Mutating a minibinder against an AtuA-like ferredoxin-fold protein

Let us begin with a phenylalanine, its ring lying on a strand in the middle of the binding site. It belongs to our target, an AtuA-like ferredoxin-fold domain-containing protein, which a 63-residue minibinder faced with two helices. Every structure and outcome here was computed rather than measured, and could be mistaken.

Target sequence: MSPVEPTLVSPSERSPGQPLDDSVTVPLHRLAHARAGDKGDRLNLALFAYDPDHYALLLEQVTEERVLALFAHRGASRVRRYPMPGLAGMNLVIDDVLQGGVNGALNLDGHGKTLSFLLLDMTIEVK

Starting binder: SEENEERLRFYLRKLPRAKEEMRKFIEDILKNGSYTEENLEALDQIFEVERALIEAVFELLNQ

The two are predicted to dock like this:
Amino acid sequence: MSPVEPTLVSPSERSPGQPLDDSVTVPLHRLAHARAGDKGDRLNLALFAYDPDHYALLLEQVTEERVLALFAHRGASRVRRYPMPGLAGMNLVIDDVLQGGVNGALNLDGHGKTLSFLLLDMTIEVK
Amino acid sequence: SEENEERLRFYLRKLPRAKEEMRKFIEDILKNGSYTEENLEALDQIFEVERALIEAVFELLNQ
């Protein structure tokens, strides 16, 4: 269990004189773990909420459109999302971002961390 | 290490859930008679997630 001591600004810090802000924005890596894999030339990013209570939020905000935009600079042509509620997770299948077959598998360990970190920097609005 | 042990426990909690998701998904297909390419692809993606979890466990055990 990771420490839950505050890396987030708590709502109570918005007491008198604070701007009216109903939400906190955090990077996805604060809420979820991601792991890269591949199937042929398709990238798989498995994403799992640390806390199942955040899964609905991930479903709302980790959309195919947002993931496609994140990977567009790498040539992504399509993202398909496969929710897995029993895992509090999802698989994100991203086309056309992997090249090189066997070399892709070796590079995936390095590229996989880079690619999963790209996903994990997506900002999530927590209300 | 403590960090590796926490990550291993996280993956080990997820592994049986992947099998359960697979079973539930197959049962829904059978109940509804929905033998479609979309559903078969979705089932395949649950299998790929299970594979990723198994690989993560092996990586941690070899550190």
């Amino acid at each position: 269990m990771s420490p839950v001591e505050p890396t987030l600004v708590s709502p109570s810090e918005r007491s008198p004189g604070q701007p009216l802000d109903d939400s906190v924005t955090v990077p996805l890596h604060r809420l979820a773990h991601a792991r890269a894999g591949d199937k042929g030339d398709r990238l798989n990013l498995a994403l799992f909420a640390y806390d199942p209570d955040h899964y609905a939020l991930l479903l709302e905000q980790v959309t195919e459109e947002r993931v496609l935009a994140l990977f567009a600079h790498r040539g992504a042509s399509r993202v398909r999302r496969y929710p897995m509620p029993g895992l509090a997770g999802m698989n994100l299948v991203i086309d056309d971002v992997l090249q090189g077959g066997v070399n892709g598998a070796l590079n995936l360990d390095g590229h996989g961390k880079t690619l999963s970190f790209l996903l994990l920097d997506m900002t999530i609005e927590v209300k | 290490s403590e960090e590796n042990e926490e990550r291993l426990r996280f993956y080990l909690r997820k592994l049986p859930r992947a099998k359960e998701e697979m079973r539930k998904f197959i049962e829904d297909i059978l109940k509804n008679g929905s033998y479609t390419e979309e559903n078969l692809e979705a089932l395949d993606q649950i299998f790929e997630v299970e594979r990723a979890l198994i690989e993560a466990v092996f990586e941690l055990l070899n550190q």

Helix 1 lay along the target's His33, Phe48, Tyr50 and Leu87. Helix 2 crossed its Tyr82, Met84 and Phe48, forming salt bridges with Arg42, Lys39 and Arg35. Each trial made two mutations in the binder, working from the running best.

Trial 1. Y11Q replaced a tyrosine that packed against and hydrogen-bonded to target His33, and E21I a glutamate touching target Met84 and bonding to the Gly86 backbone. The predicted interaction lost much of its strength against the running best. No reliable pose emerged, perhaps because a ring and a hydrogen-bonding group went together.

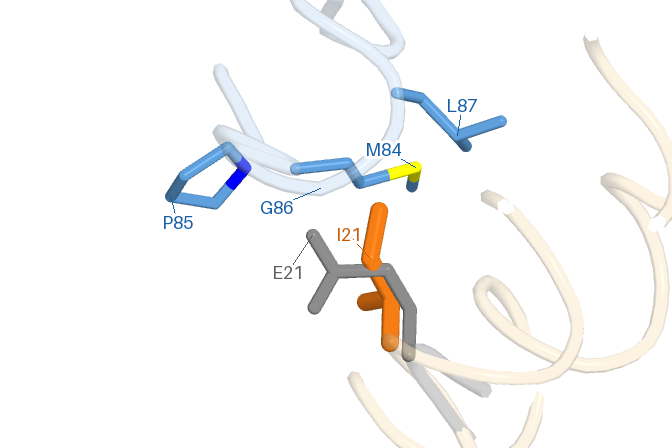
E21I overlaid on the earlier pose near target Met84, Gly86 and Leu87, with the old side chain gray, the new one orange and target residues blue. Each close-up shows one of several predicted models, with close polar atoms joined by dashes; the text counts only contacts that most of the models share.

Trial 2. A56E and E59V both concerned target Arg35, against which the alanine packed and the glutamate formed a salt bridge. The prediction was a regression from the running best. The binder's placement became uncertain, suggesting that the negative charge could not simply move one turn along the helix.

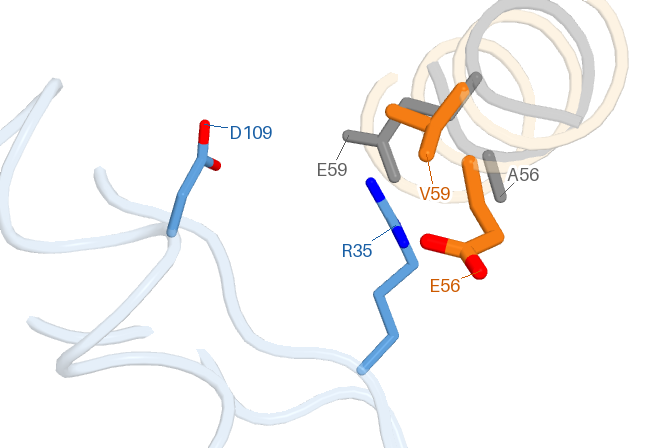
A56E and E59V overlaid on the earlier pose, with target Arg35 and Asp109.

Trial 3. K14M and R17H changed two residues resting on target Leu87, the lysine also bonding to its backbone. The modelled interface was worse than that of the running best. No pose was trustworthy, but methionine cannot donate lysine's hydrogen bond, and histidine lacks arginine's reach.

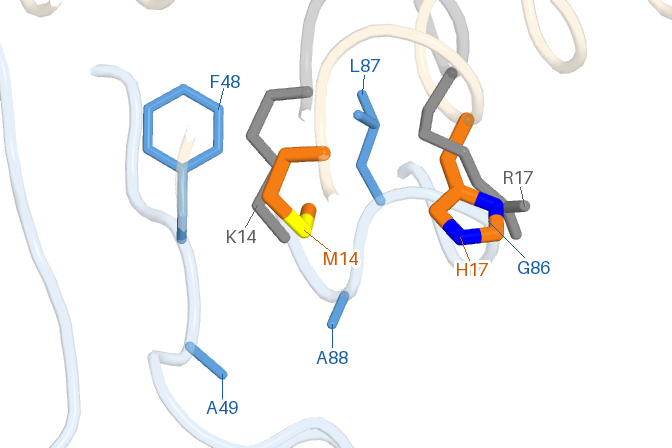
K14M and R17H near target Phe48, Gly86 and Leu87.

Trial 4. K14V removed the same lysine from target Leu87, while Q45D replaced a glutamine that touched target Tyr82 and Val93 and hydrogen-bonded to Asn91. The pair was predicted to reduce affinity sharply. The complex was poorly defined, possibly because both shorter side chains fell short of their partners.

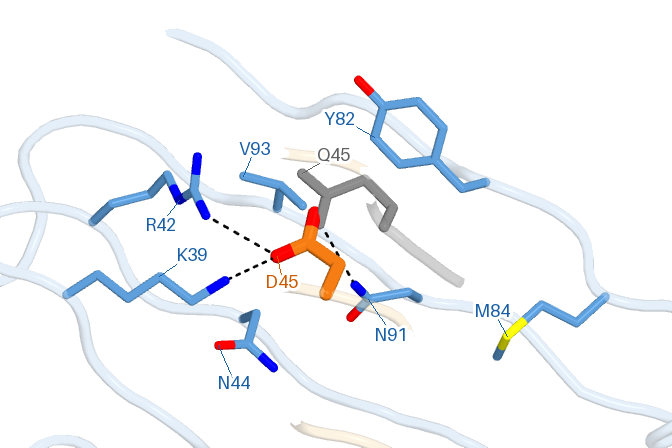
Q45D among target Tyr82, Asn91 and Val93.

Trial 5. E48S changed a glutamate that only brushed target Asp38, Lys39, Asn44 and Asn91, and E59Y the one paired with target Arg35. The expected effect was weaker binding. There was no dependable pose to inspect, though removing two acids near positive target residues may have cost attraction.

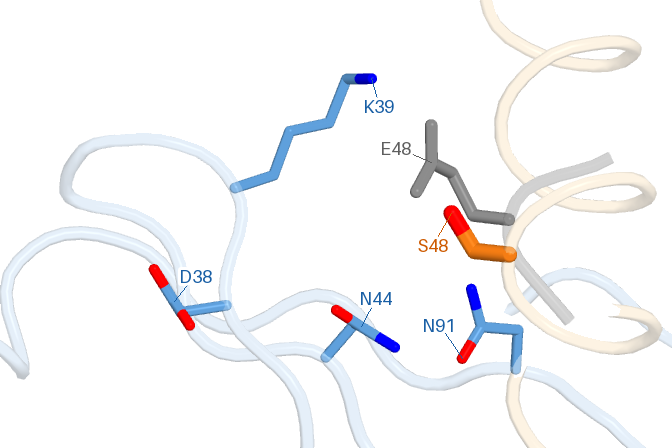
E48S near target Asp38, Lys39, Asn44 and Asn91.

Trial 6. D44E lengthened the acid bridging to target Lys39, and L53A trimmed a leucine lying on target Phe48. The computed interaction lost considerable strength. The binder found no clear position; a gap over Phe48 or a displaced charge could have been responsible.

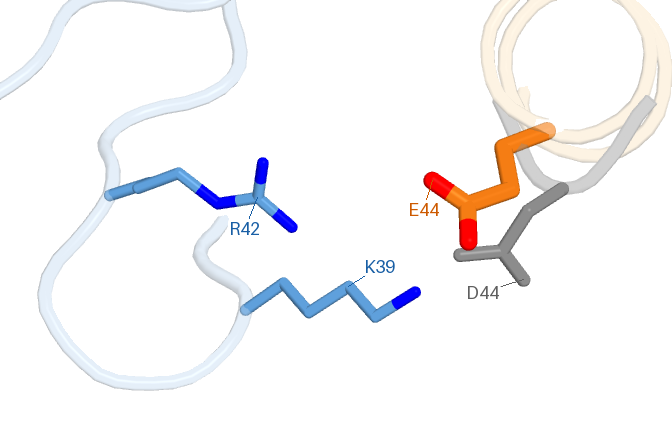
D44E overlaid on the earlier pose, beside target Lys39 and Arg42.

Trial 7. F58E and L61E put acids in place of two hydrophobic residues that had no consistent target contact. The prediction showed essentially no change, and the starting design remained the running best. Neither glutamate engaged the target, which probably explains the tolerance. Binder Arg51 gained a hydrogen bond to the backbone of target Asp38, without evident benefit.

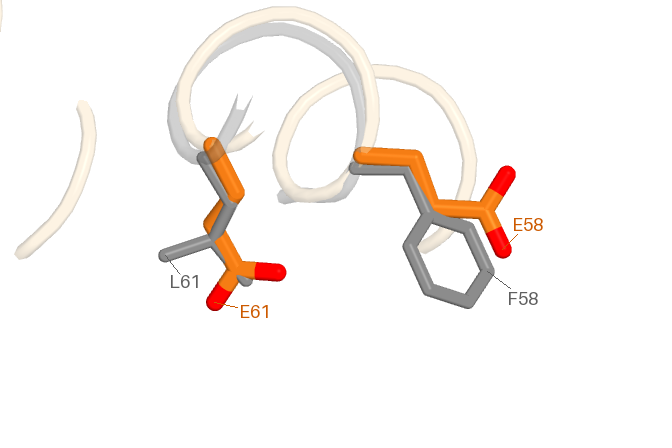
F58E and L61E, with no target residue close enough to draw.

Trial 8. E6F replaced a glutamate that grazed target Ser2, and R7Y an arginine with no regular partner. The modelled interface was far better, and this variant became the running best. Both new rings packed against target Tyr50, while binder Tyr7 also hydrogen-bonded to it and touched target His33. Together they seem to have extended the interface over an aromatic patch that the charged side chains had left unused.

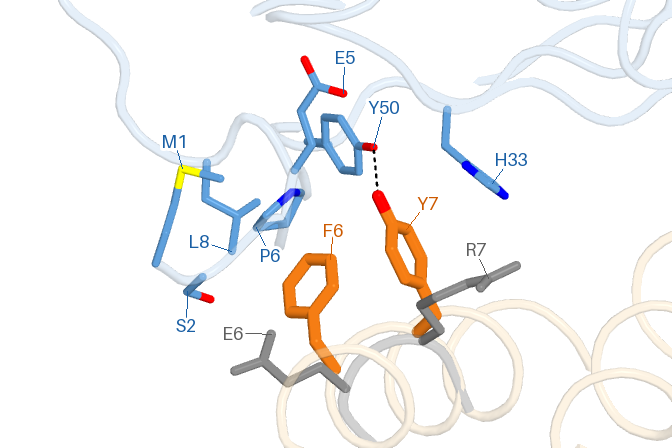
E6F and R7Y with target Ser2, His33 and Tyr50.

Trial 9. Q45N shortened the glutamine bonded to target Asn91, and E59D the glutamate paired with target Arg35. The mutations were predicted to lower affinity greatly. No convincing pose remained. Notice that both kept their functional groups and lost just one carbon, so reach probably mattered at one position or both.

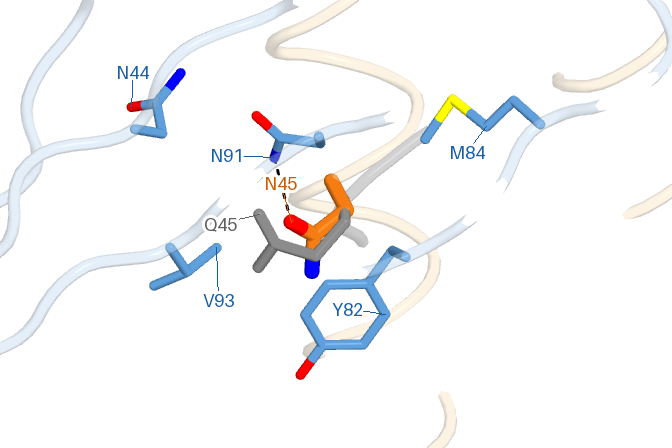
Q45N near target Tyr82, Asn91 and Val93.

Trial 10. A18L enlarged an alanine sitting against target Leu87, and R51Y replaced an arginine skimming target Asp38. The expected effect was much weaker binding. Binder Leu18 still met Leu87, but Tyr51 had no steady partner. Binder Glu21 and Ile46 came off target Met84, and Glu21 lost its bond to Gly86. Binder Val49 gained contact with target Ala46, while Glu59 approached the target's like-charged Asp109. The added bulk may have shifted the helices.

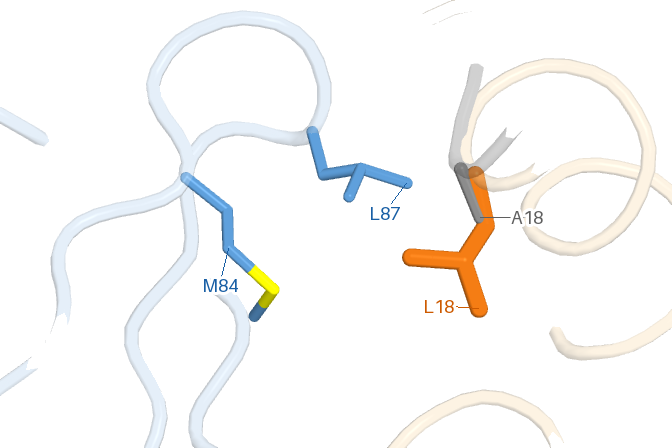
A18L beside target Met84 and Leu87.

Trial 11. Y7E removed the ring engaging target His33 and Tyr50, and I46F replaced an isoleucine on target Met84. The predicted interaction lost a great deal of strength. Binder Phe46 kept the Met84 contact, whereas Glu7 merely grazed His33, making the lost tyrosine the likelier cause.

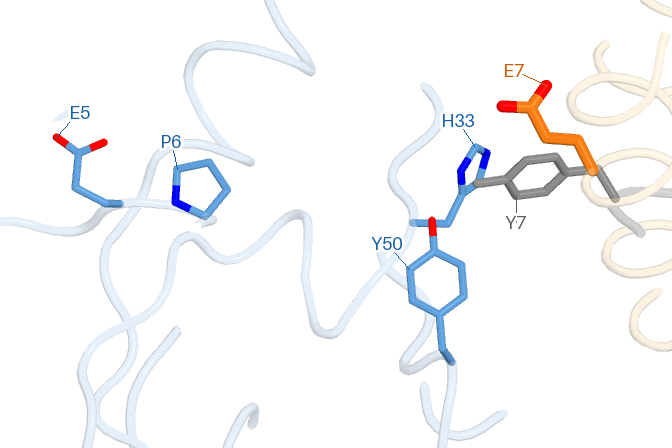
Y7E near target His33 and Tyr50.

Trial 12. Y7F removed only the hydroxyl of that tyrosine, which bonded to target Tyr50, and L61E changed a leucine outside the interface. The prediction was a large regression. Binder Phe7 stayed on target His33 but lost both its bond and its packing with Tyr50. Since L61E had been tolerated in trial 7, suspicion falls on the hydroxyl, which may have held the ring in place.

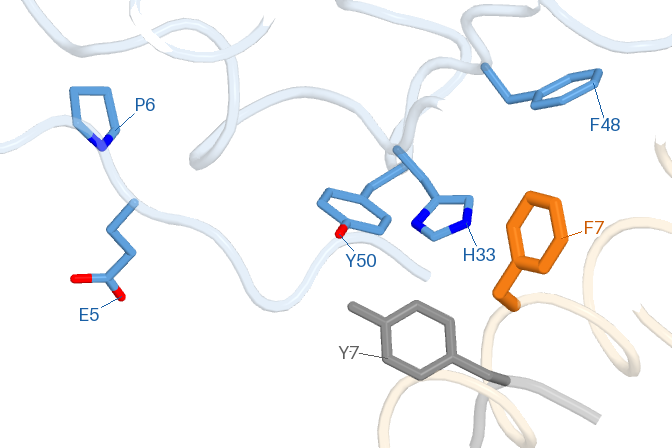
Y7F with target His33, Phe48 and Tyr50.

Trial 13. Y7F removed the same hydroxyl, now with E48R, which reversed the charge of a glutamate by then resting against target Lys39. The modelled interface was worse than that of the running best. Binder Phe7 again kept only His33, and Arg48 formed a salt bridge with target Asp38 but sat near the target's positive Arg42. Binder Asp44 lost its bridge to Lys39, binder Glu55 neared the negative Asp38, and binder Arg17 met target Gly86. The new contacts apparently could not cover the losses.

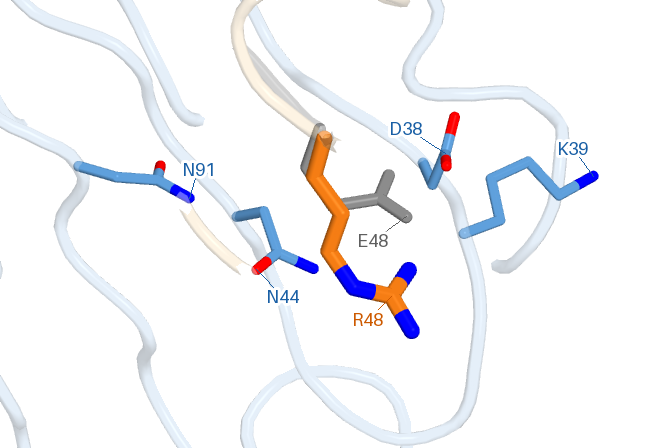
E48R near target Asp38 and Lys39.

Trial 14. F6L replaced the phenylalanine on target Tyr50, and A56Q the alanine against target Arg35. The pair was predicted to cut affinity severely. Binder Gln56 kept that packing and added a hydrogen bond to Arg35, but Leu6 made no lasting contact and Tyr7 stopped packing against Tyr50. The two binder rings may therefore have supported each other.

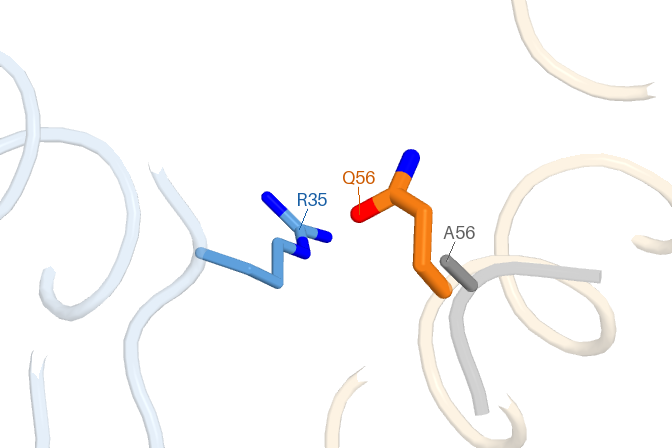
A56Q beside target Arg35.

Trial 15. L53R put a charge where leucine had covered target Phe48, and A56M enlarged the alanine against target Arg35. The expected effect was far weaker binding. The pose was too uncertain to read, but arginine plausibly suited a hydrophobic spot poorly, and methionine may have crowded Arg35.

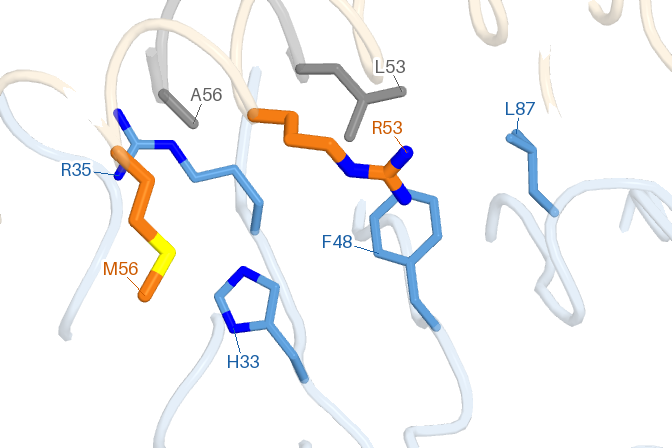
L53R and A56M with target His33, Arg35 and Phe48.

Trial 16. A42I enlarged an alanine on target Tyr82, and I46Y an isoleucine on target Met84. The predicted interaction gained strength, and this variant became the running best. Both new residues kept those partners, perhaps covering them more fully, though their contributions cannot be separated. Binder Lys14 stopped packing against target Leu87, and binder Glu21 traded its Met84 contact and Gly86 hydrogen bond for packing against Gly86. The contacts alone do not explain the gain.

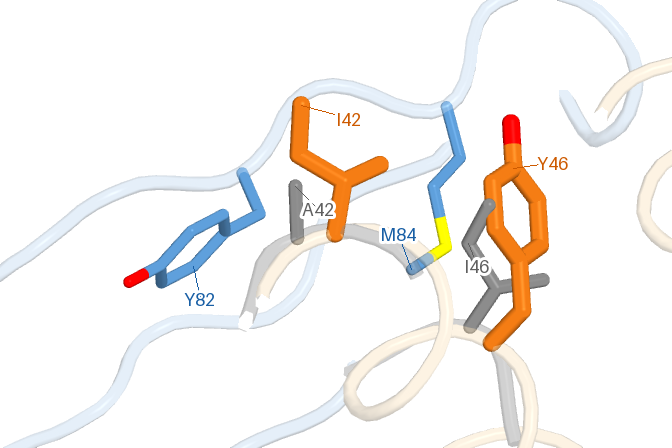
A42I and I46Y with target Tyr82 and Met84.

Trial 17. R51G and A52L changed residues that only lightly touched target Asp38 and Arg35, respectively. The prediction was a steep regression from the running best. No reliable placement was found; glycine may have loosened the helix, or leucine may have lacked room.

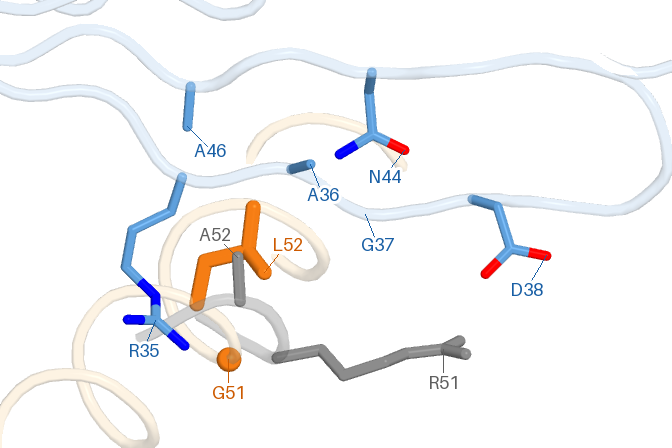
R51G and A52L near target Arg35, Gly37 and Asp38.

The best design overall was thus that of trial 16, carrying E6F, R7Y, A42I and I46Y. It was predicted to bind far better than the start, with a confidently modelled interface.

Final binder: SEENEFYLRFYLRKLPRAKEEMRKFIEDILKNGSYTEENLEILDQYFEVERALIEAVFELLNQ

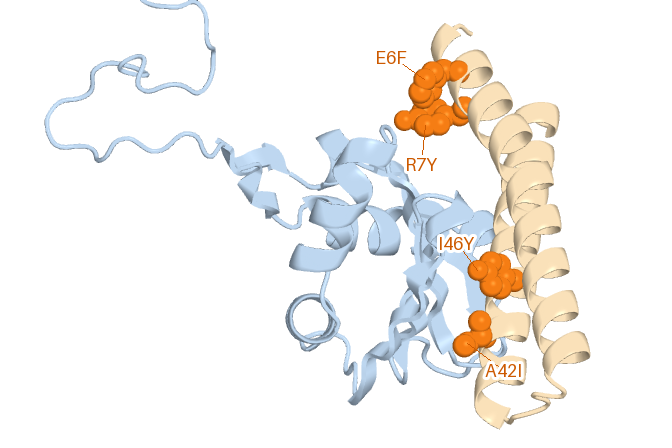
The final complex, with the target pale blue, the binder pale orange and the side chains changed from the start as orange spheres.

So what did this target want? On helix 1, the predictions favored aromatic rings: Phe6 and Tyr7, hydroxyl included, joined Phe10 and Tyr11 over the target's His33, Phe48 and Tyr50. Binder Lys14 bonded to the backbone of target Leu87, with a small Ala18 alongside. On helix 2, they favored the larger pair Ile42 and Tyr46 over target Tyr82 and Met84, hydrophobic Val49 and Leu53 on target Phe48, and Gln45 reaching target Asn91. The binder's acids Glu41, Asp44 and Glu59 matched target Arg42, Lys39 and Arg35.

Because mutations came in pairs, the cautions are less certain. The predictions went against shortening the polar contacts, removing the rings at 6 and 7, shrinking or charging position 53, and adding bulk at 18, 52 or 56. They favored covering more of the target's aromatic and hydrophobic surface while keeping the salt bridges around it.